# Fitting a helical minibinder to a DUF4348 protein

A protein surface that mixes hydrocarbon, charged groups and exposed backbone poses a chemical problem: a binder must cover the nonpolar parts without depriving the polar ones of partners. The site examined here, on a DUF4348 domain-containing protein from Bacteroidota, presented such a mixture to a 64-residue minibinder.

Target sequence: MKYLPLFISLLLLSLVSCHSSKKSINKKSNIEDFESFYTKFHKDESFQMSRIKFPLQGKMVDESGDTKWSKQNWLMMKVKIYDIDKKKYKVEYKKSKSTFYQKFWIEGSGFGAEYRFELLNNKWYLVYALDQNL

Starting binder: QRLSYKEFALQLVRDVVELENGGPEGAFTDAESAEVMAQIEAMSPDELRRLMHAAQQKLMAKRN

Modelled complex:
């Protein structure tokens, strides 16, 4: 029976690890980091769709009128506001603990786009989008 | 003076072509501009939105 003490020691080690992990992780790891979310949001199309709150508030506005957003007419966002070429575009953004607002436009064109992200149940979602081409 | 929606679309296409051709030497002639405008004018609203979105994504990205 020389293996029984070794087996019991291994079992005790796994119990201690499990207990410690539960206590320390739940409170600190539940809130999704915005910058990690934001990077993945712009790189992964299925992830982007999973993080849009449909029915999405806002609209597309052009000469033919207003169009509400749907899963079918959504056009993928691929460029982070930080990475927009400021020689061509004006940009604004504002971050809080639970919101991120961004806007970009081209002077003299009638083009503008606005987006708002919100932290909902510890995860980030796109909750508002406005595309203007007037 | 603001460009009309379709004039803005033409300008986006010109800008993308200039970007992909490496400078102003890739700019449209008047005949080429008229041909592209005719194609833009024939597009449905959905087609035009998709074109302009694709052009904007290319133009928005920073260049080193």
């Amino acid at each position: 029976m020389k293996y029984l003490p070794l087996f019991i020691s291994l079992l005790l080690l796994s119990l201690v690890s499990c207990h410690s992990s539960k206590k320390s992780i739940n409170k600190k790891s539940n809130i999704e980091d915005f910058e990690s979310f934001y990077t993945k949001f712009h790189k992964d199309e299925s992830f982007q769709m999973s993080r849009i709150k449909f029915p999405l508030q806002g609209k597309m506005v052009d000469e033919s009128g207003d169009t509400k957003w749907s899963k079918q007419n959504w056009l993928m966002m691929k460029v982070k506001i930080y990475d927009i070429d400021k020689k061509k575009y004006k940009v604004e953004y504002k971050k809080s603990k639970s919101t991120f607002y961004q806007k970009f436009w081209i002077e003299g064109s009638g083009f503008g786009a606005e987006y708002r992200f919100e932290l909902l149940n510890n995860k980030w979602y796109l909750v508002y989008a406005l595309d203007q081409n007037l | 003076q603001r460009l009309s929606y379709k004039e803005f679309a033409l300008q986006l296409v010109r800008d993308v072509v200039e970007l992909e051709n490496g400078g102003p030497e890739g700019a449209f002639t008047d005949a080429e501009s008229a041909e592209v405008m005719a194609q833009i004018e024939a597009m449905s609203p959905d087609e035009l939105r998709r074109l302009m979105h694709a052009a904007q994504q290319k133009l928005m990205a920073k260049r080193n």

At the start, binder helix 1 lay against target residues including I106, F111 and N133. Helix 3 and the following loop ran past target L75, V79, I84 and Y89. All structures and binding effects described here came from computation rather than measurement. Each trial was built on, and compared with, the best design so far.

## Helix 3 and the binder's loops

In trial 1, A61P was predicted to bind better. The alanine, in the loop after helix 3, had only grazed target V79, D83 and D85, whereas proline packed against V79. Its ring may have supplied nonpolar surface while stiffening the loop. Elsewhere, binder R49 gained contact with target L75 and a hydrogen bond to the N73 backbone, while binder Y5 lost its packing against target D62 and E63. The edit was kept.

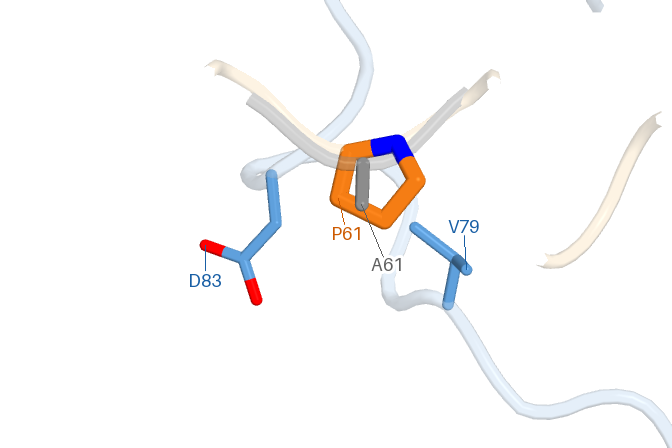
A61P beside target V79 and D83, with the old side chain in gray, the new one in orange and target residues in blue. The close-ups each come from a single predicted structure, whose polar contacts are dashed; the text follows the consensus of the predictions, so the two can differ.

Trial 2 combined F28M/M52T, and the pair ranked better. Loop position 28 had no lasting contact with the target before or after, and threonine at 52, in helix 3, gave up methionine's faint touch on target N133. Binder R49 gained packing against target N73. These contacts did not clearly explain the gain, and neither edit could be credited alone. Both were carried forward.

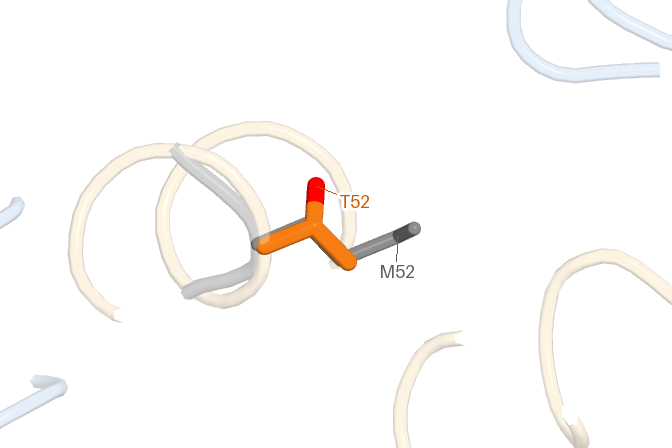
M52T, with the old binder laid onto the new pose and no target residue near enough to draw.

M60R, in trial 3, was predicted to be severely damaging. The binder's methionine had reached from helix 3 into a cluster of target V79, I84, Y89 and F104, while its backbone hydrogen-bonded to that of target D85. The arginine variant could not be placed reliably, so its contacts were unknown. Burying a charge among those largely nonpolar groups was probably too costly, and methionine stayed.

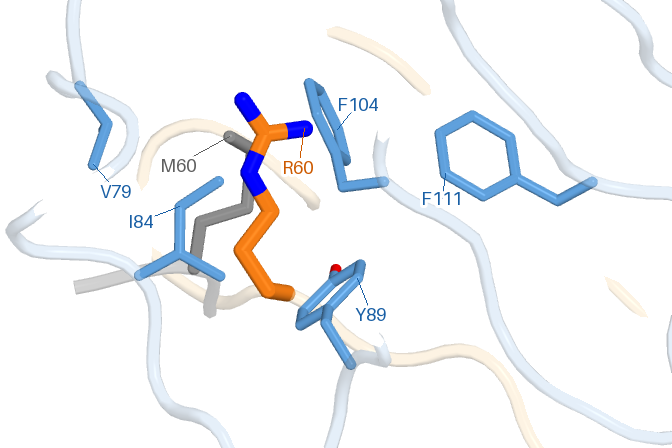
M60R laid onto the earlier design's pose, with target V79, I84, Y89, F104 and F111.

Trial 4 introduced Q56H, and the predicted effect was positive. Glutamine, one helical turn before binder M60, had hydrogen-bonded to target Y89 and rested against F111. Histidine preserved both interactions and also packed against Y89. A flat ring bearing polar nitrogens plausibly suited a spot that offered both aromatic surface and a hydroxyl group. H56 joined the best design so far.

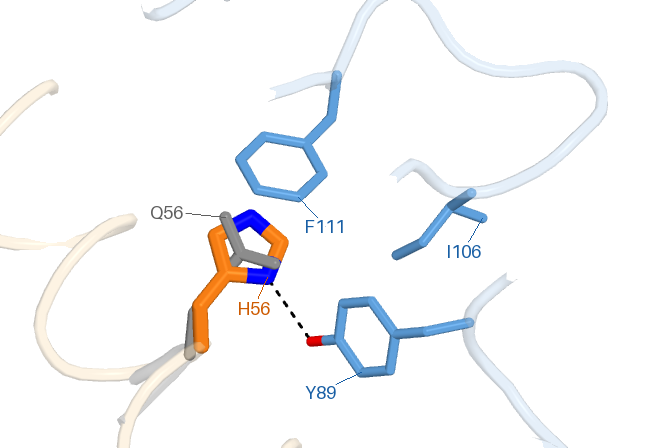
Q56H with target Y89, I106 and F111.

In trial 5, R50E was predicted to be tolerated, with no clear gain, and was not kept. Arginine and glutamate both leaned on target L75 from helix 3. Since reversing the charge mattered little, the contact probably relied on the methylene groups that both side chains carry.

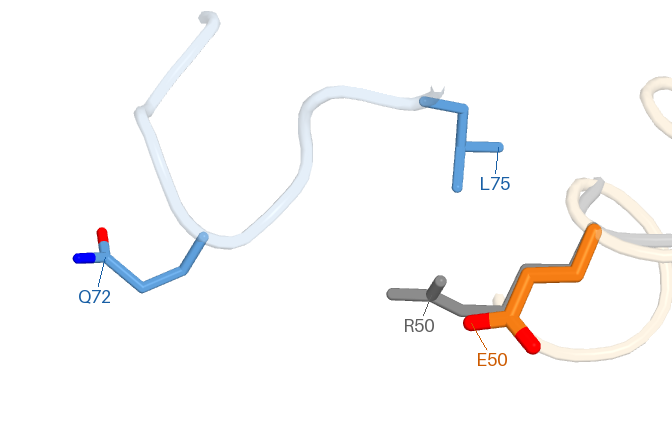
R50E with target Q72 and L75.

The variant in trial 6, M60I, ranked far worse and was discarded. Isoleucine still touched target V79, I84, Y89 and F104 and retained the backbone hydrogen bond to D85, although binder F8 lost contact with target S109. The contacts alone did not account for so large an effect. Isoleucine branches close to the backbone, and may have fitted the cluster less comfortably than the longer, more flexible methionine.

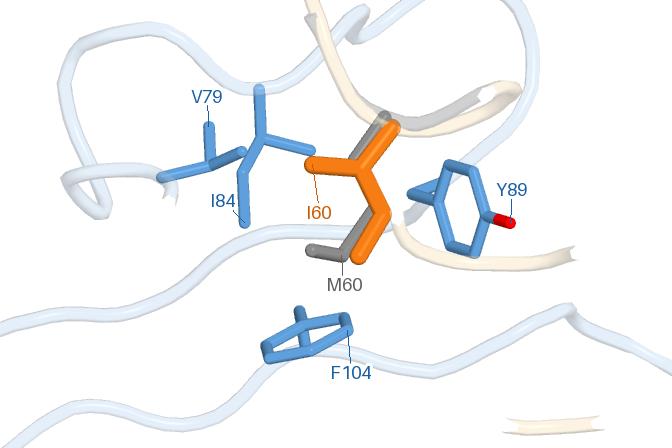
M60I among target V79, I84, Y89 and F104.

## The amino terminus, helix 1 and the start of helix 3

Trial 7 tested Q1H, which ranked about the same and was not adopted. The binder's terminal glutamine had only brushed target S109, G110 and L134, and histidine made no persistent contact. There was apparently little to lose here.

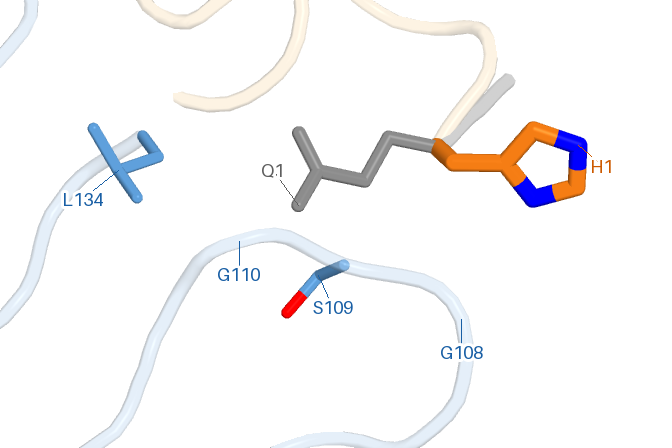
Q1H near target G108, S109, G110 and L134.

In trial 8, F8I was predicted to destabilize the complex. Phenylalanine had extended from helix 1 onto target I106, S109 and F111. Isoleucine lost that packing and merely skimmed L134. Although hydrophobic, it probably lacked the reach and broad face of the aromatic ring. F8 was retained.

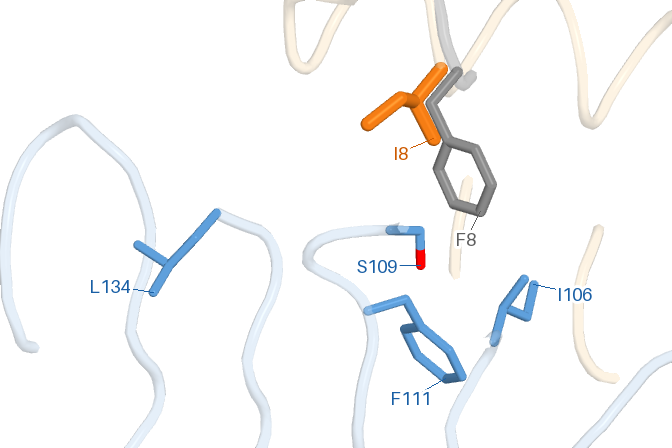
F8I with target I106, S109, F111 and L134.

The predicted effect of P45N, in trial 9, was neutral. Proline, at the start of helix 3, had made only glancing contact with target D62 and S64, while asparagine formed a hydrogen bond to S64. Such a bond at the edge of an interface may do little more than replace one to water. Proline stayed.

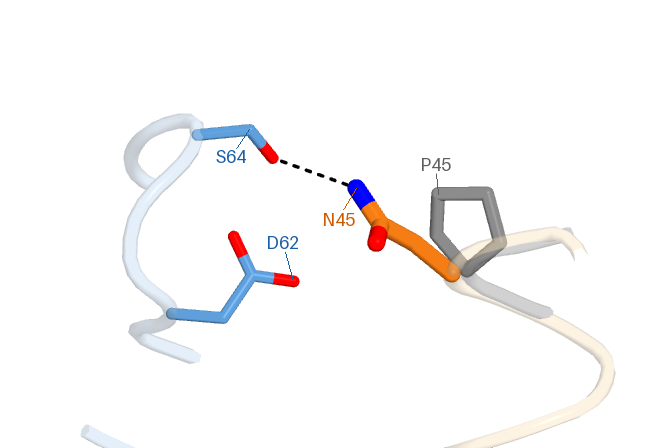
P45N near target D62 and S64, with the old binder laid onto the new pose.

Q1Y, in trial 10, left the ranking essentially unchanged. Like histidine, tyrosine gave up glutamine's marginal contacts with target S109, G110 and L134 and found no stable replacement, perhaps because the chain end was mobile. The edit was set aside.

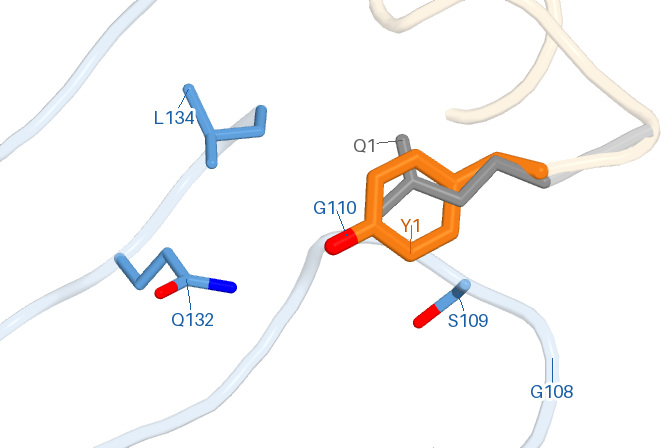
Q1Y near target G108, S109, G110, Q132 and L134.

Trial 11 paired F8Y/P45N, and the variant was predicted to bind worse. Tyrosine touched target I106 and F111 only lightly, where phenylalanine had packed against both and S109. Binder N45 now hydrogen-bonded to target D62, and binder D15 lost its salt bridge to target K88. Because P45N alone had been neutral, F8Y was the likelier cause, its hydroxyl perhaps keeping the ring from settling. Neither edit was kept.

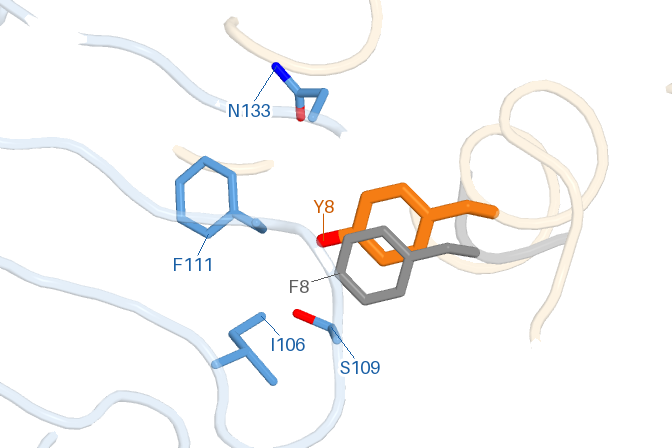
F8Y with target I106, S109, F111 and N133.

## The polar edges of the site

In trial 12, Y5H/K62R ranked about level with the best design so far. Histidine in helix 1 rested on target N133 as tyrosine had. In the loop after helix 3, arginine preserved lysine's hydrogen bonds to the backbone of target Y82 and D83 and its packing against D83 and D85. It added a salt bridge to D83 but also approached the positive charge of target K86. The pair was not carried forward.

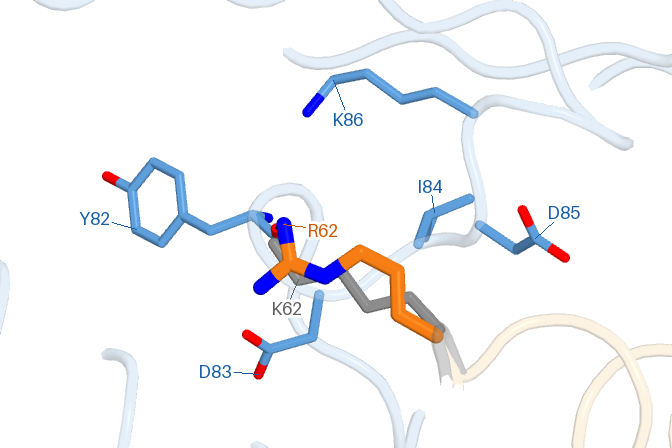
K62R with target Y82, D83, I84, D85 and K86.

Y5R/K62R, in trial 13, was predicted to be tolerated without advantage, and was also left out. Binder R5 maintained the contact with target N133 and formed a salt bridge to target D62. Binder R62 again kept lysine's contacts and paired with target D83, this time without the close approach to K86. Repulsion was therefore an unlikely general explanation. More plausibly, these ion pairs barely repaid the cost of shedding water, although neither edit was tested alone.

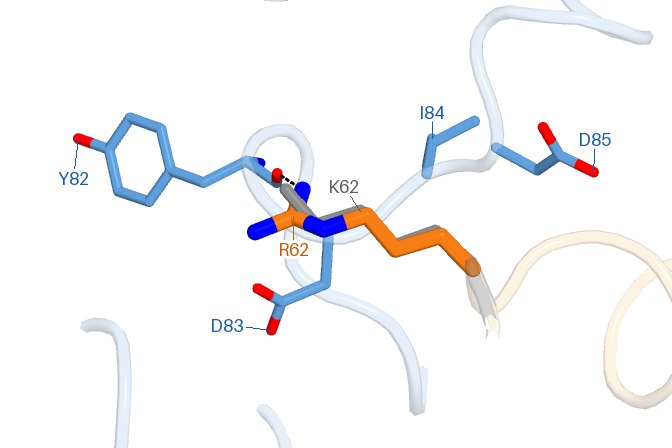
K62R with target Y82, D83, I84 and D85.

## The carboxyl end of helix 3

Trial 14 made the edit M60D, whose predicted effect was strongly negative. Methionine had nestled among target V79, I84, Y89 and F104, but no dependable arrangement emerged for the aspartate variant, which was rejected. Together with the arginine and isoleucine results, this suggested that the position needed both a nonpolar side chain and a suitable shape.

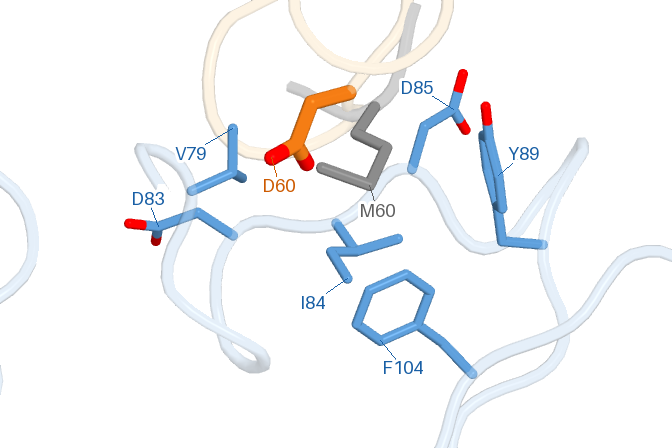
M60D laid onto the earlier design's pose, with target V79, D83, I84, D85, Y89 and F104.

With Q57I, in trial 15, the binder was predicted to bind about equally well. Glutamine had hydrogen-bonded to the backbone of target K78. Isoleucine's side chain could not do so and packed against K78 instead, apparently an even exchange. Glutamine remained.

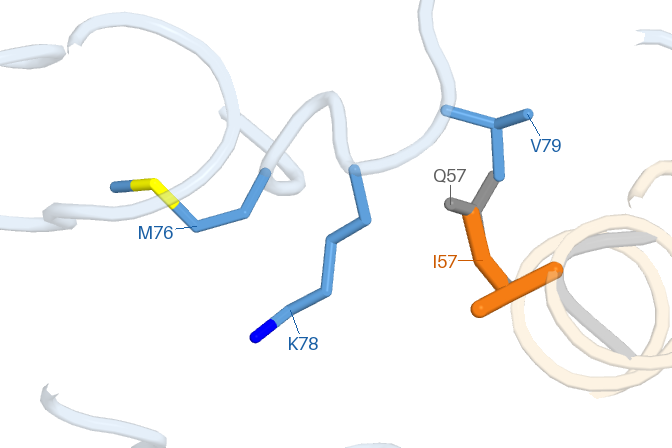
Q57I near target M76, K78 and V79, with the old binder laid onto the new pose.

In trial 16, L59I made no appreciable difference to the ranking and was not kept. Leucine had lain at the fringe of target D85, K88 and Y89, while isoleucine packed against K88 and Y89. However, the salt bridge between binder D15 and target K88 disappeared, possibly offsetting the added contact.

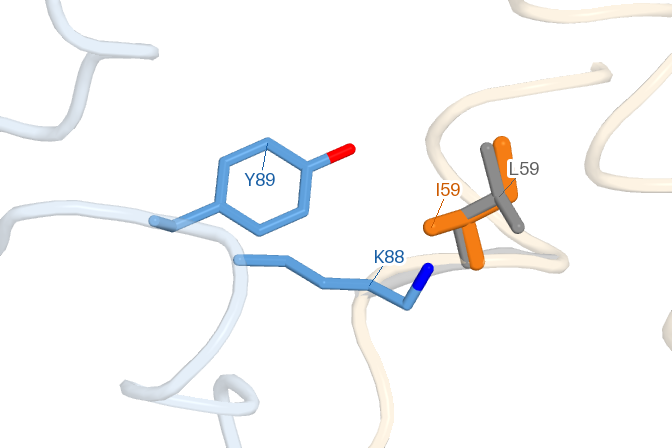
L59I with target K88 and Y89.

## The interface as a whole

The best design overall was the one from trial 4, carrying F28M/M52T/Q56H/A61P. It ranked far better than the start, and its interface was predicted with confidence.

Final binder: QRLSYKEFALQLVRDVVELENGGPEGAMTDAESAEVMAQIEAMSPDELRRLTHAAHQKLMPKRN

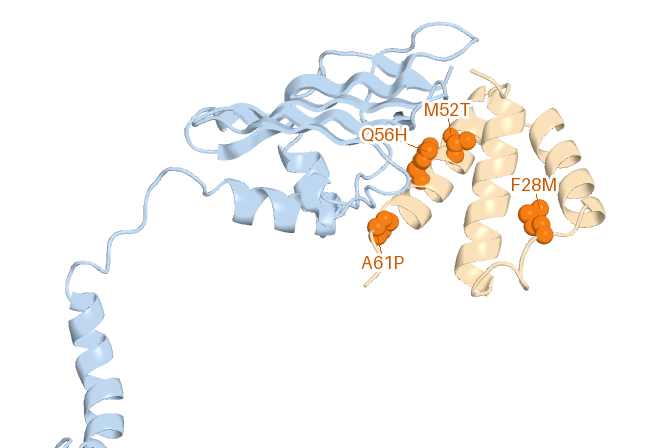
The whole final complex, with the target in pale blue, the binder in pale orange and the side chains that differ from the start as orange spheres.

The predictions favored a binder with two closely fitted hydrophobic anchors: methionine at 60, among target V79, I84, Y89 and F104, and phenylalanine at 8, against target I106, S109 and F111. They also favored histidine at 56, which both hydrogen-bonded to and packed against target Y89, and proline at 61 beside target V79. Binder M28 and T52 were favored as a pair, for reasons that remained unclear.

Around this center, binder R49, H53, Q57 and K62 hydrogen-bonded to the target's backbone, while binder D15 and R63 formed salt bridges with target K88 and D85, respectively. Binder positions 1, 5, 45, 50, 57, 59 and 62 accepted the replacements tried, but extra hydrogen bonds or salt bridges there brought no clear predicted benefit. The changes to avoid, according to the predictions, were a charge of either sign or a branched isoleucine at 60, and isoleucine or, probably, tyrosine at 8.